User: How can a nanobody grip a helical surface where greasy side chains lie among polar and charged ones? The site is on the Na+-translocating membrane potential-generating system MpsC domain-containing protein from Atribacterota.

Target, possibly a single domain: MKKKSELESQISSTLIQFEKEYMGRGPVDIKTYLFDDIVFIRLKGVLTKAETQLASGGSKDNRDLIKRVRIELLEKGRPLLEAIIENILNRKVVSLHTDISTRTGERLIIFTLNEPLNDLV

Starting nanobody: EVQLVESGGGLVQPGGSLRLSCAASGYTSGIDLTGWYRQAPGKGREFVAAILRNGKIVYADSVKGRFTISRDNSKNTVYLQMNSLRAEDTAVYYCAASNLGEPAKTYWGQGTQVTVSS

Co-folded model of the target and the binder:
């Protein structure tokens, strides 16, 4: 039986690698929380300097463009990411929810699972 | 470390088929998944297909139903059978093997060119 903290670290390491490969850069900071049937991942510093500047001084259209590009990149790798999460946790992913704050440069990624993680210590 | 060598790329007409091979050598016991990625000129690298240690197989939506990944453990080789090829499948195809530990580590092959044109 794996410890909760070991699984959280493993997921964080995987997400850093995924972000580097699919988004062009890793986050400045990442934290993973496992509770109930939830995998909650908070990534900070996911926007490039160019994206941050575009978002802070730009129109709603610019912020929407940034979000749209990031969604498309995630969708291309989503089946792999879900399979990795399922492998690490021995659960099925039911849903994925994500968004980026263009104001703070923070991304949230939330997976819901088919069964709670009640057996973690 | 792990070394990966891809083969089987080439020029093919639309609707045609190719089979890619990825032979692994070195210390492979820590590898949790092996898969294929592709990169077209001027574009980012794109996930294609993967097979996990436990035999689970995953495909990108764009290739599902046309590509088949398989593994021969006796030869430490992973295959990608590509059928019904389209022009948009043109890319350099990379084999990759990943340790999902802490930290995660991915080993990459050199790539093999697949070109789909009439």
């Amino acid at each position: 039986m794996k410890k909760k903290s070991e699984l959280e670290s493993q997921i964080s390491s995987t997400l850093i690698q995924f972000e580097k490969e699919y988004m062009g850069r890793g986050p400045v900071d990442i934290k993973t929380y496992l509770f109930d049937d939830i995998v909650f991942i908070r990534l900070k510093g996911v926007l490039t300097k160019a994206e941050t500047q575009l978002a802070s001084g730009g129109s709603k259209d610019n912020r929407d463009l940034i979000k749209r590009v990031r969604i498309e990149l995630l969708e291309k790798g989503r089946p792999l990411l879900e399979a990795i999460i399922e492998n690490i946790l021995n659960r099925k992913v039911v849903s994925l929810h994500t968004d980026i704050s263009t104001r703070t440069g923070e991304r949230l990624i939330i997976f819901t699972l088919n069964e709670p993680l009640n057996d973690l210590v | 470390e792990v070394q990966l060598v891809e083969s089987g790329g080439g020029l093919v007409q639309p609707g045609g088929s190719l089979r890619l091979s990825c032979a692994a050598s070195g210390y492979t016991s820590g590898i949790d998944l092996t898969g294929w990625y592709r990169q077209a000129p001027g574009k980012g690298r794109e996930f294609v297909a993967a097979i996990l240690r436990n035999g689970k197989i995953v495909y990108a939506d764009s290739v599902k139903g046309r590509f088949t990944i398989s593994r021969d453990n006796s030869k430490n080789t992973v295959y990608l059978q590509m059928n019904s090829l389209r022009a948009e499948d043109t890319a350099v195809y990379y084999c990759a093997a990943s340790n999902l530990g802490e930290p995660a580590k991915t080993y990459w092959g050199q790539g093999t060119q697949v070109t789909v044109s009439s």

Advisor: It has to cover nonpolar surface without stranding polar groups away from water. Every structure here, and every gain, loss or lack of change, is a computed estimate rather than a measurement. Numbering runs sequentially along each chain, not by an antibody scheme.

User: What does glycine in place of Val58, in the binder's CDR2, do?

Advisor: Val58 rests against the target's Pro79. The variant is predicted to bind much more weakly, with no reliable pose. Glycine probably leaves the proline ring uncovered and loosens the backbone.

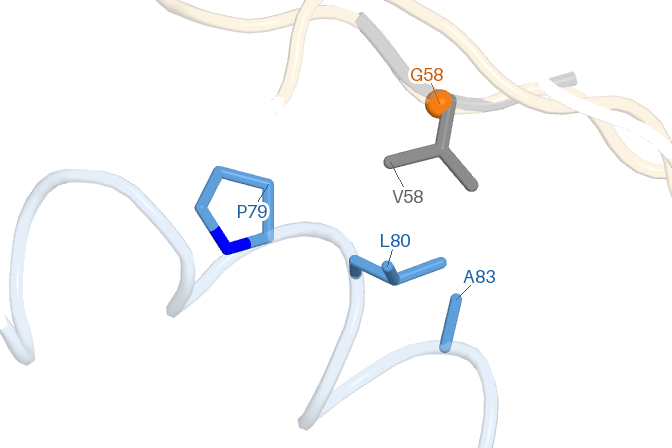
Glycine in place of Val58, overlaid on the earlier pose near target Pro79, Leu80 and Ala83, with the old side chain gray, the new residue orange and target residues blue. These views use one predicted model apiece and draw its polar contacts as dashes; the text follows the consensus of the predictions, so the two can differ.

User: And glutamate in place of the binder's neighboring Tyr59?

Advisor: Tyr59 only grazes the target's Pro79. Computed binding goes down sharply, and the pose becomes uncertain. So slight a contact doesn't explain this; the tyrosine may support the nanobody's own structure.

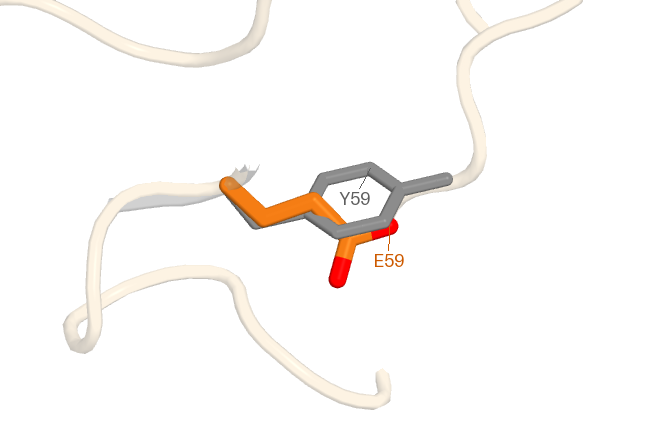
Glutamate in place of Tyr59, with no target residue close enough to draw.

User: What about aspartate in place of Glu102, in CDR3?

Advisor: Glu102 lies against the target's Ser9. This variant scores far below the start and has no dependable placement. Aspartate keeps the charge but holds it nearer the backbone, perhaps leaving too little hydrocarbon for packing.

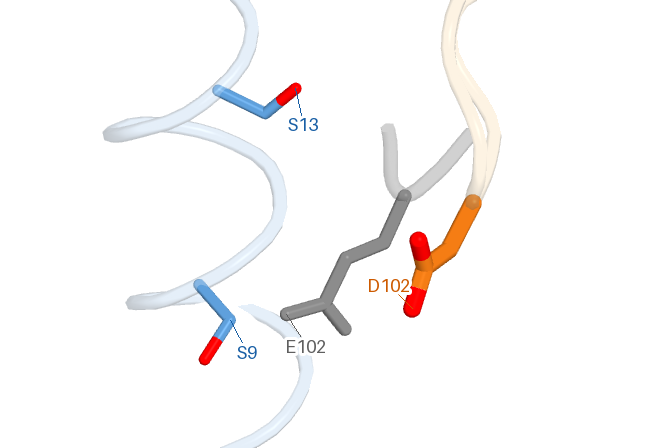
Aspartate in place of Glu102, overlaid on the earlier pose near target Ser9 and Ser13.

User: Suppose the binder takes threonine in place of Leu33, valine in place of Ala50, tyrosine in place of Asn54 and histidine in place of Tyr59.

Advisor: Leu33, in CDR1, presses on the target's Ile84, while the others, in CDR2, brush its Leu80, Asn87 and Pro79, respectively. The combination is predicted to be severely damaging, leaving no trustworthy pose. Lost nonpolar packing may contribute, but no single mutation can be blamed.

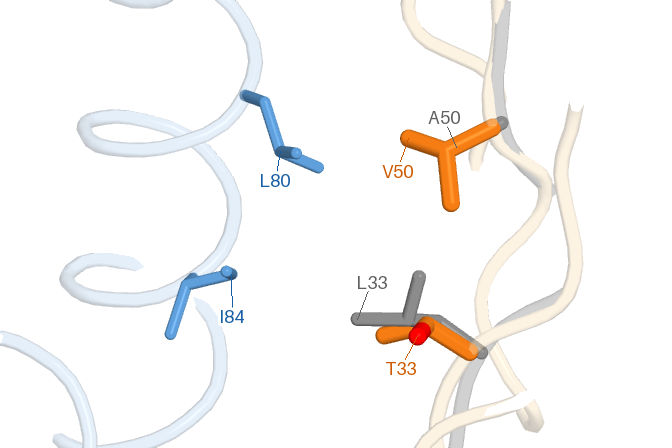
Threonine in place of Leu33 and valine in place of Ala50, overlaid on the earlier pose near target Leu80 and Ile84.

User: How does alanine in place of Leu52, in CDR2, fare?

Advisor: Leu52 leans on the target's Asn87. The variant is predicted to bind far worse, without settling into a clear pose. A lone methyl group probably cannot reach the helix.

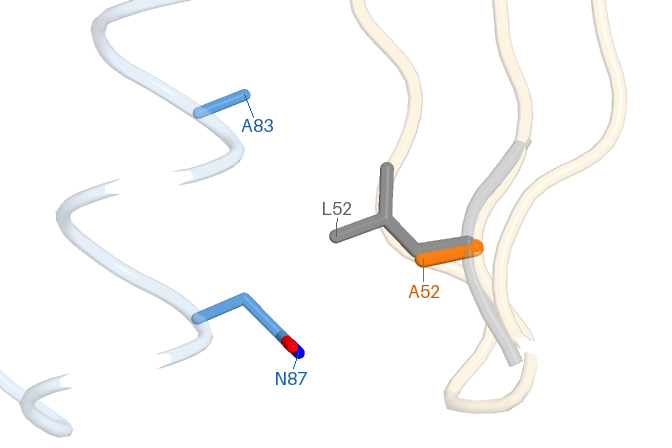
Alanine in place of Leu52, overlaid on the earlier pose near target Ala83 and Asn87.

User: And leucine in place of Gly101, in CDR3?

Advisor: Gly101 skims the target's Gln10 and Ser13. Computed binding goes down steeply, and the arrangement is unresolved. The loop may need glycine's backbone freedom, or lack room for a side chain.

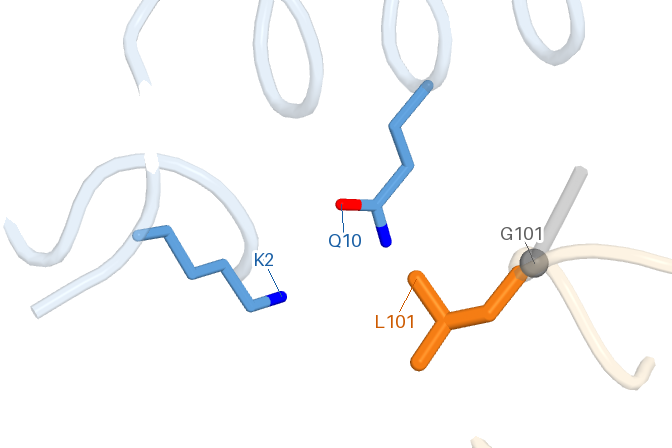
Leucine in place of Gly101, overlaid on the earlier pose near target Lys2 and Gln10.

User: What happens with lysine in place of the binder's Leu52, which meets the target's Asn87?

Advisor: It is predicted to bind much more weakly, with no credible pose. Lysine has reach, but plausibly puts a charge where nonpolar surface fits better.

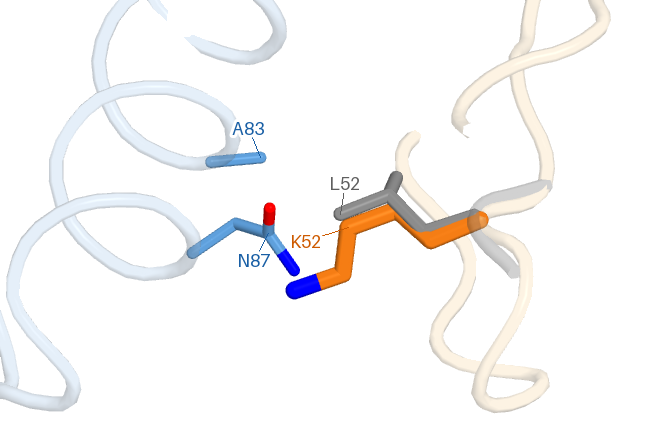
Lysine in place of Leu52, overlaid on the earlier pose near target Ala83 and Asn87.

User: What about glycine in place of the binder's Leu33?

Advisor: Leu33 covers the target's Ile84. The mutation is predicted to be highly damaging, and no firm pose emerges. Like the earlier threonine, glycine offers less nonpolar bulk, which probably matters here.

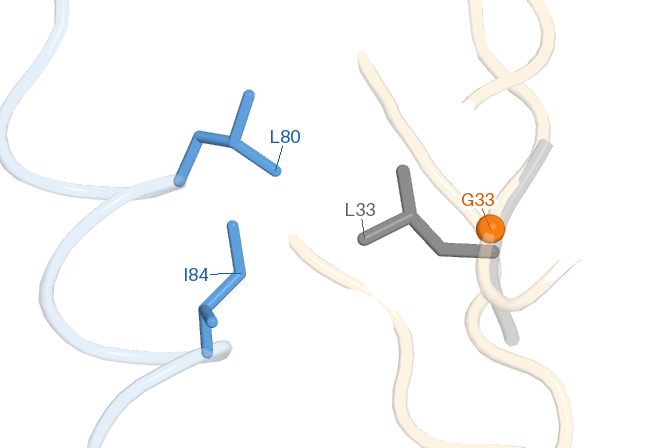
Glycine in place of Leu33, near target Leu80 and Ile84.

User: And valine in place of Leu100, in CDR3?

Advisor: Leu100 contacts the target's Ile84, and its backbone hydrogen-bonds to the target's Gln10. The variant scores far below the start, still the running best, and its placement is uncertain. Shorter and branched beside the backbone, valine may fall short or distort the loop.

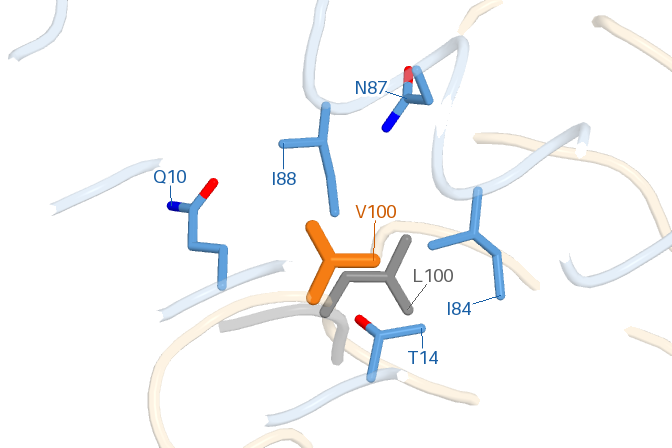
Valine in place of Leu100, near target Gln10, Thr14, Ile84, Asn87 and Ile88.

User: What does phenylalanine in place of the binder's Leu52 do?

Advisor: The leucine sits against the target's Asn87. This variant is predicted to bind more tightly and becomes the running best. Phe52 keeps that contact and adds the target's Ala83 and Ile84, so its broad, uncharged ring likely covers more of the helix.

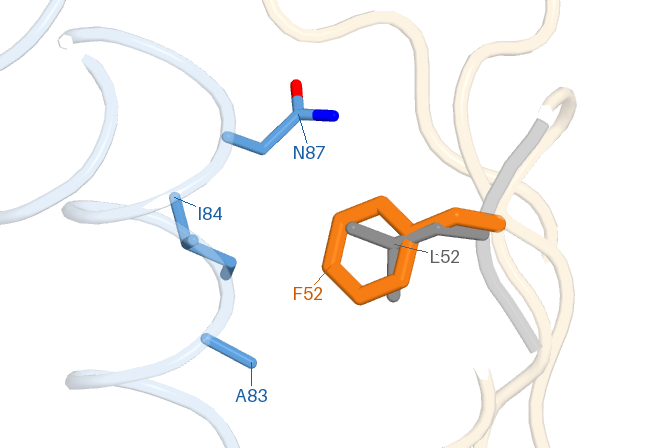
Phenylalanine in place of Leu52, near target Ala83, Ile84 and Asn87.

User: Then how about isoleucine in place of that Phe52?

Advisor: The ring spans the target's Ala83, Ile84 and Asn87. With isoleucine, computed binding goes down heavily and the pose is no longer reliable. Since the equally sized leucine supports a pose, shape seems to matter alongside greasiness; isoleucine branches closer to the backbone.

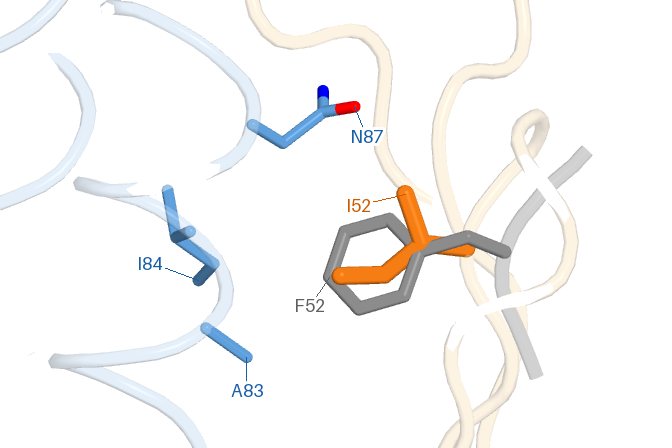
Isoleucine in place of Phe52, near target Ala83, Ile84 and Asn87.

User: And phenylalanine in place of the binder's Leu100?

Advisor: Leu100 has its backbone hydrogen bond to the target's Gln10 and packs against Ile84 there. The mutation is predicted to be tolerated, with about equal binding, so the running best keeps leucine. Phe100 retains both interactions and adds packing with the target's Gln10 and Thr14. It apparently has the reach valine lacks, though the contacts don't explain why nothing is gained.

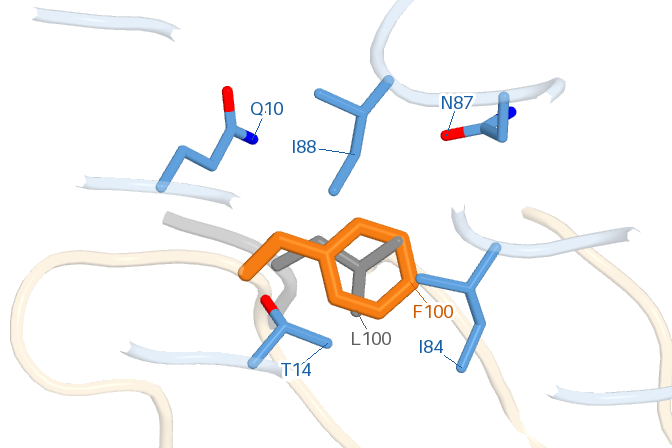
Phenylalanine in place of Leu100, near target Gln10, Thr14, Ile84, Asn87 and Ile88.

User: Suppose the binder has glutamate in place of Lys56, leucine in place of Glu102, leucine in place of Pro103 and histidine in place of Ala104.

Advisor: Lys56, in CDR2, forms a salt bridge with the target's Glu86. Glu102 hydrogen-bonds to and rests on target Ser9; Pro103 grazes target Ser13, which Ala104 lies against and hydrogen-bonds through its backbone. The variant is predicted to bind far worse than the running best.

Glu56 loses the salt bridge, merely brushing target Asn87. Leu102 takes over the backbone bond to Ser13, Leu103 has no lasting contact, and His104 meets target Thr14 and Gln17. Charge repulsion and a shifted CDR3 are both plausible causes.

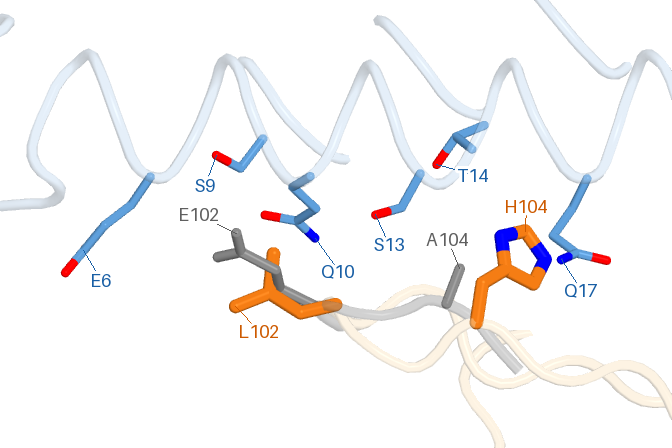
Histidine in place of Ala104 and leucine in place of Glu102, near target Glu6, Ser9, Gln10, Ser13, Thr14 and Gln17.

User: What about leucine in place of the binder's Glu102 alone?

Advisor: That glutamate packs with and hydrogen-bonds to the target's Ser9. Computed binding goes up, making this the running best. Leu102 gives up the hydrogen bond but lies against target Ser9 and Gln10. Taken with aspartate, this suggests nonpolar surface matters more here than charge.

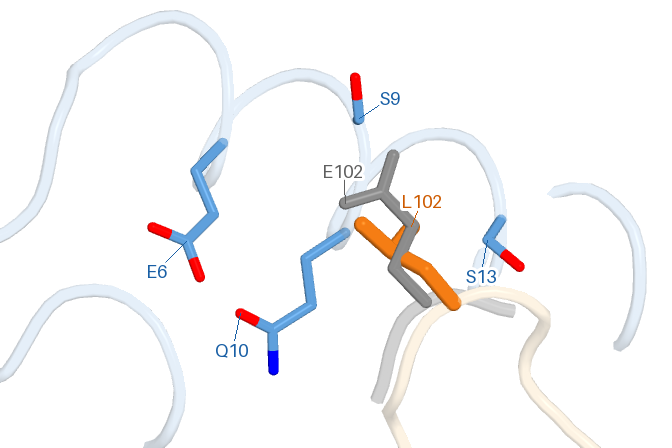
Leucine in place of Glu102, near target Glu6, Ser9, Gln10 and Ser13.

User: And adding leucine in place of the binder's Pro103?

Advisor: Pro103 makes only glancing contact with the target's Ser13. The variant scores far below the running best. Leu103 finds no steady partner, and the binder's Ala104 loses its backbone bond to Ser13. Proline probably holds the loop in shape, so its loss may also hurt the earlier combination.

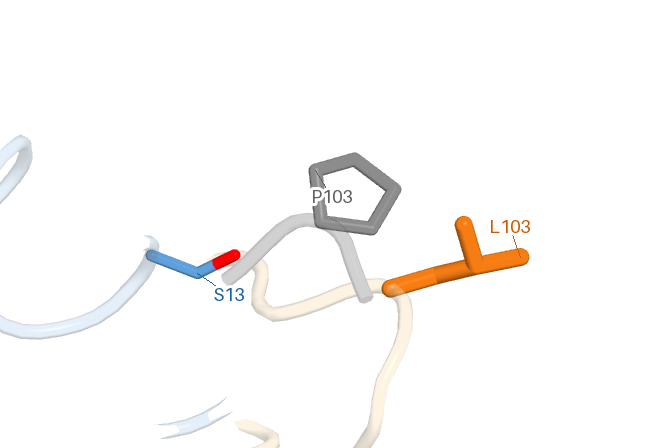
Leucine in place of Pro103, near target Ser13.

User: What about phenylalanine in place of Ser29, glutamine in place of Ser98, phenylalanine in place of Leu100 and glutamate in place of Lys105, all in the binder?

Advisor: Ser29 in CDR1 and Ser98 in CDR3 have no persistent target contact. Leu100's backbone bonds to target Gln10, and Lys105 skims target Gln17. The set is predicted to be advantageous and becomes the running best.

Phe100 keeps the backbone bond and nestles among target Gln10, Thr14, Ile84, Asn87 and Ile88. Gln98 lightly touches target Thr14, Gln17 and Ile84, while Phe29 and Glu105 make no steady contact. Elsewhere, binder Leu33 regains packing on Ile84 and Thr106 hydrogen-bonds to Gln17, although Leu102 leaves Gln10. Better coverage may explain the gain, but no mutation earns individual credit, especially as Phe100 alone is neutral in an earlier background.

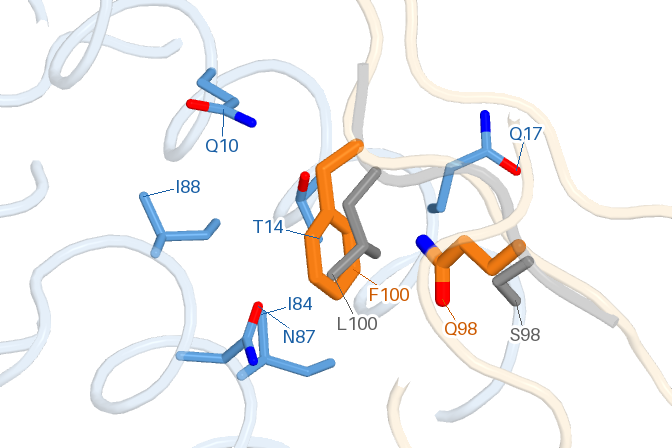
Phenylalanine in place of Leu100 and glutamine in place of Ser98, near target Gln10, Thr14, Gln17, Ile84, Asn87 and Ile88.

User: Which design is best overall?

Advisor: That last variant, carrying Phe29, Phe52, Gln98, Phe100, Leu102 and Glu105. It is predicted to bind far more tightly than the start, with a confidently modelled interface.

Its sequence is: EVQLVESGGGLVQPGGSLRLSCAASGYTFGIDLTGWYRQAPGKGREFVAAIFRNGKIVYADSVKGRFTISRDNSKNTVYLQMNSLRAEDTAVYYCAAQNFGLPAETYWGQGTQVTVSS

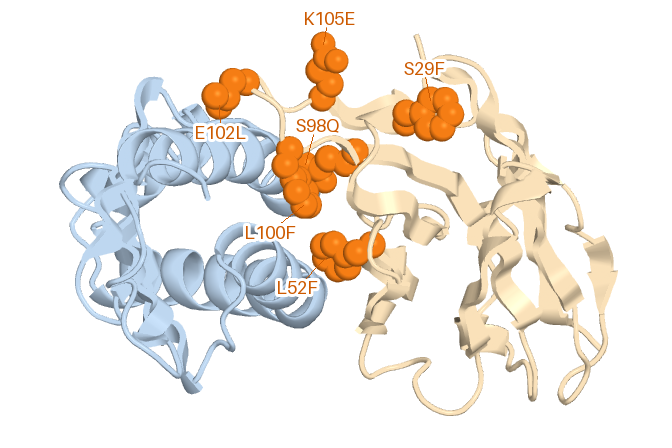
The whole final complex, with the target pale blue, the binder pale orange and side chains that differ from the start as orange spheres.

User: So what does this target want from a binder?

Advisor: The predictions favor nonpolar cover over the target helix running from Pro79 to Ile88. The binder supplies Leu33 on Leu80 and Ile84, Val58 on Pro79 and Ala83, an aromatic ring at 52, and leucine or phenylalanine at 100. Its framework Tyr37 and Phe47 also cover Leu80, with Phe47 reaching target Tyr22 and Trp108 meeting target Glu21, though these are untested by mutation.

Polar anchors surround that core: binder Lys56 and Arg45 pair with target Glu86 and Glu21, and the CDR3 backbone bonds to target Gln10, Ser13 and Gln17, the last also engaged by binder Thr106. Against target Ser9, leucine at 102 is preferred to either acid.

The predictions also favor keeping the binder's Tyr59, Gly101 and Pro103 despite their faint contacts. They argue against stripping the side chains at 33 or 58, putting alanine, lysine or isoleucine at 52, and shortening 100 to valine.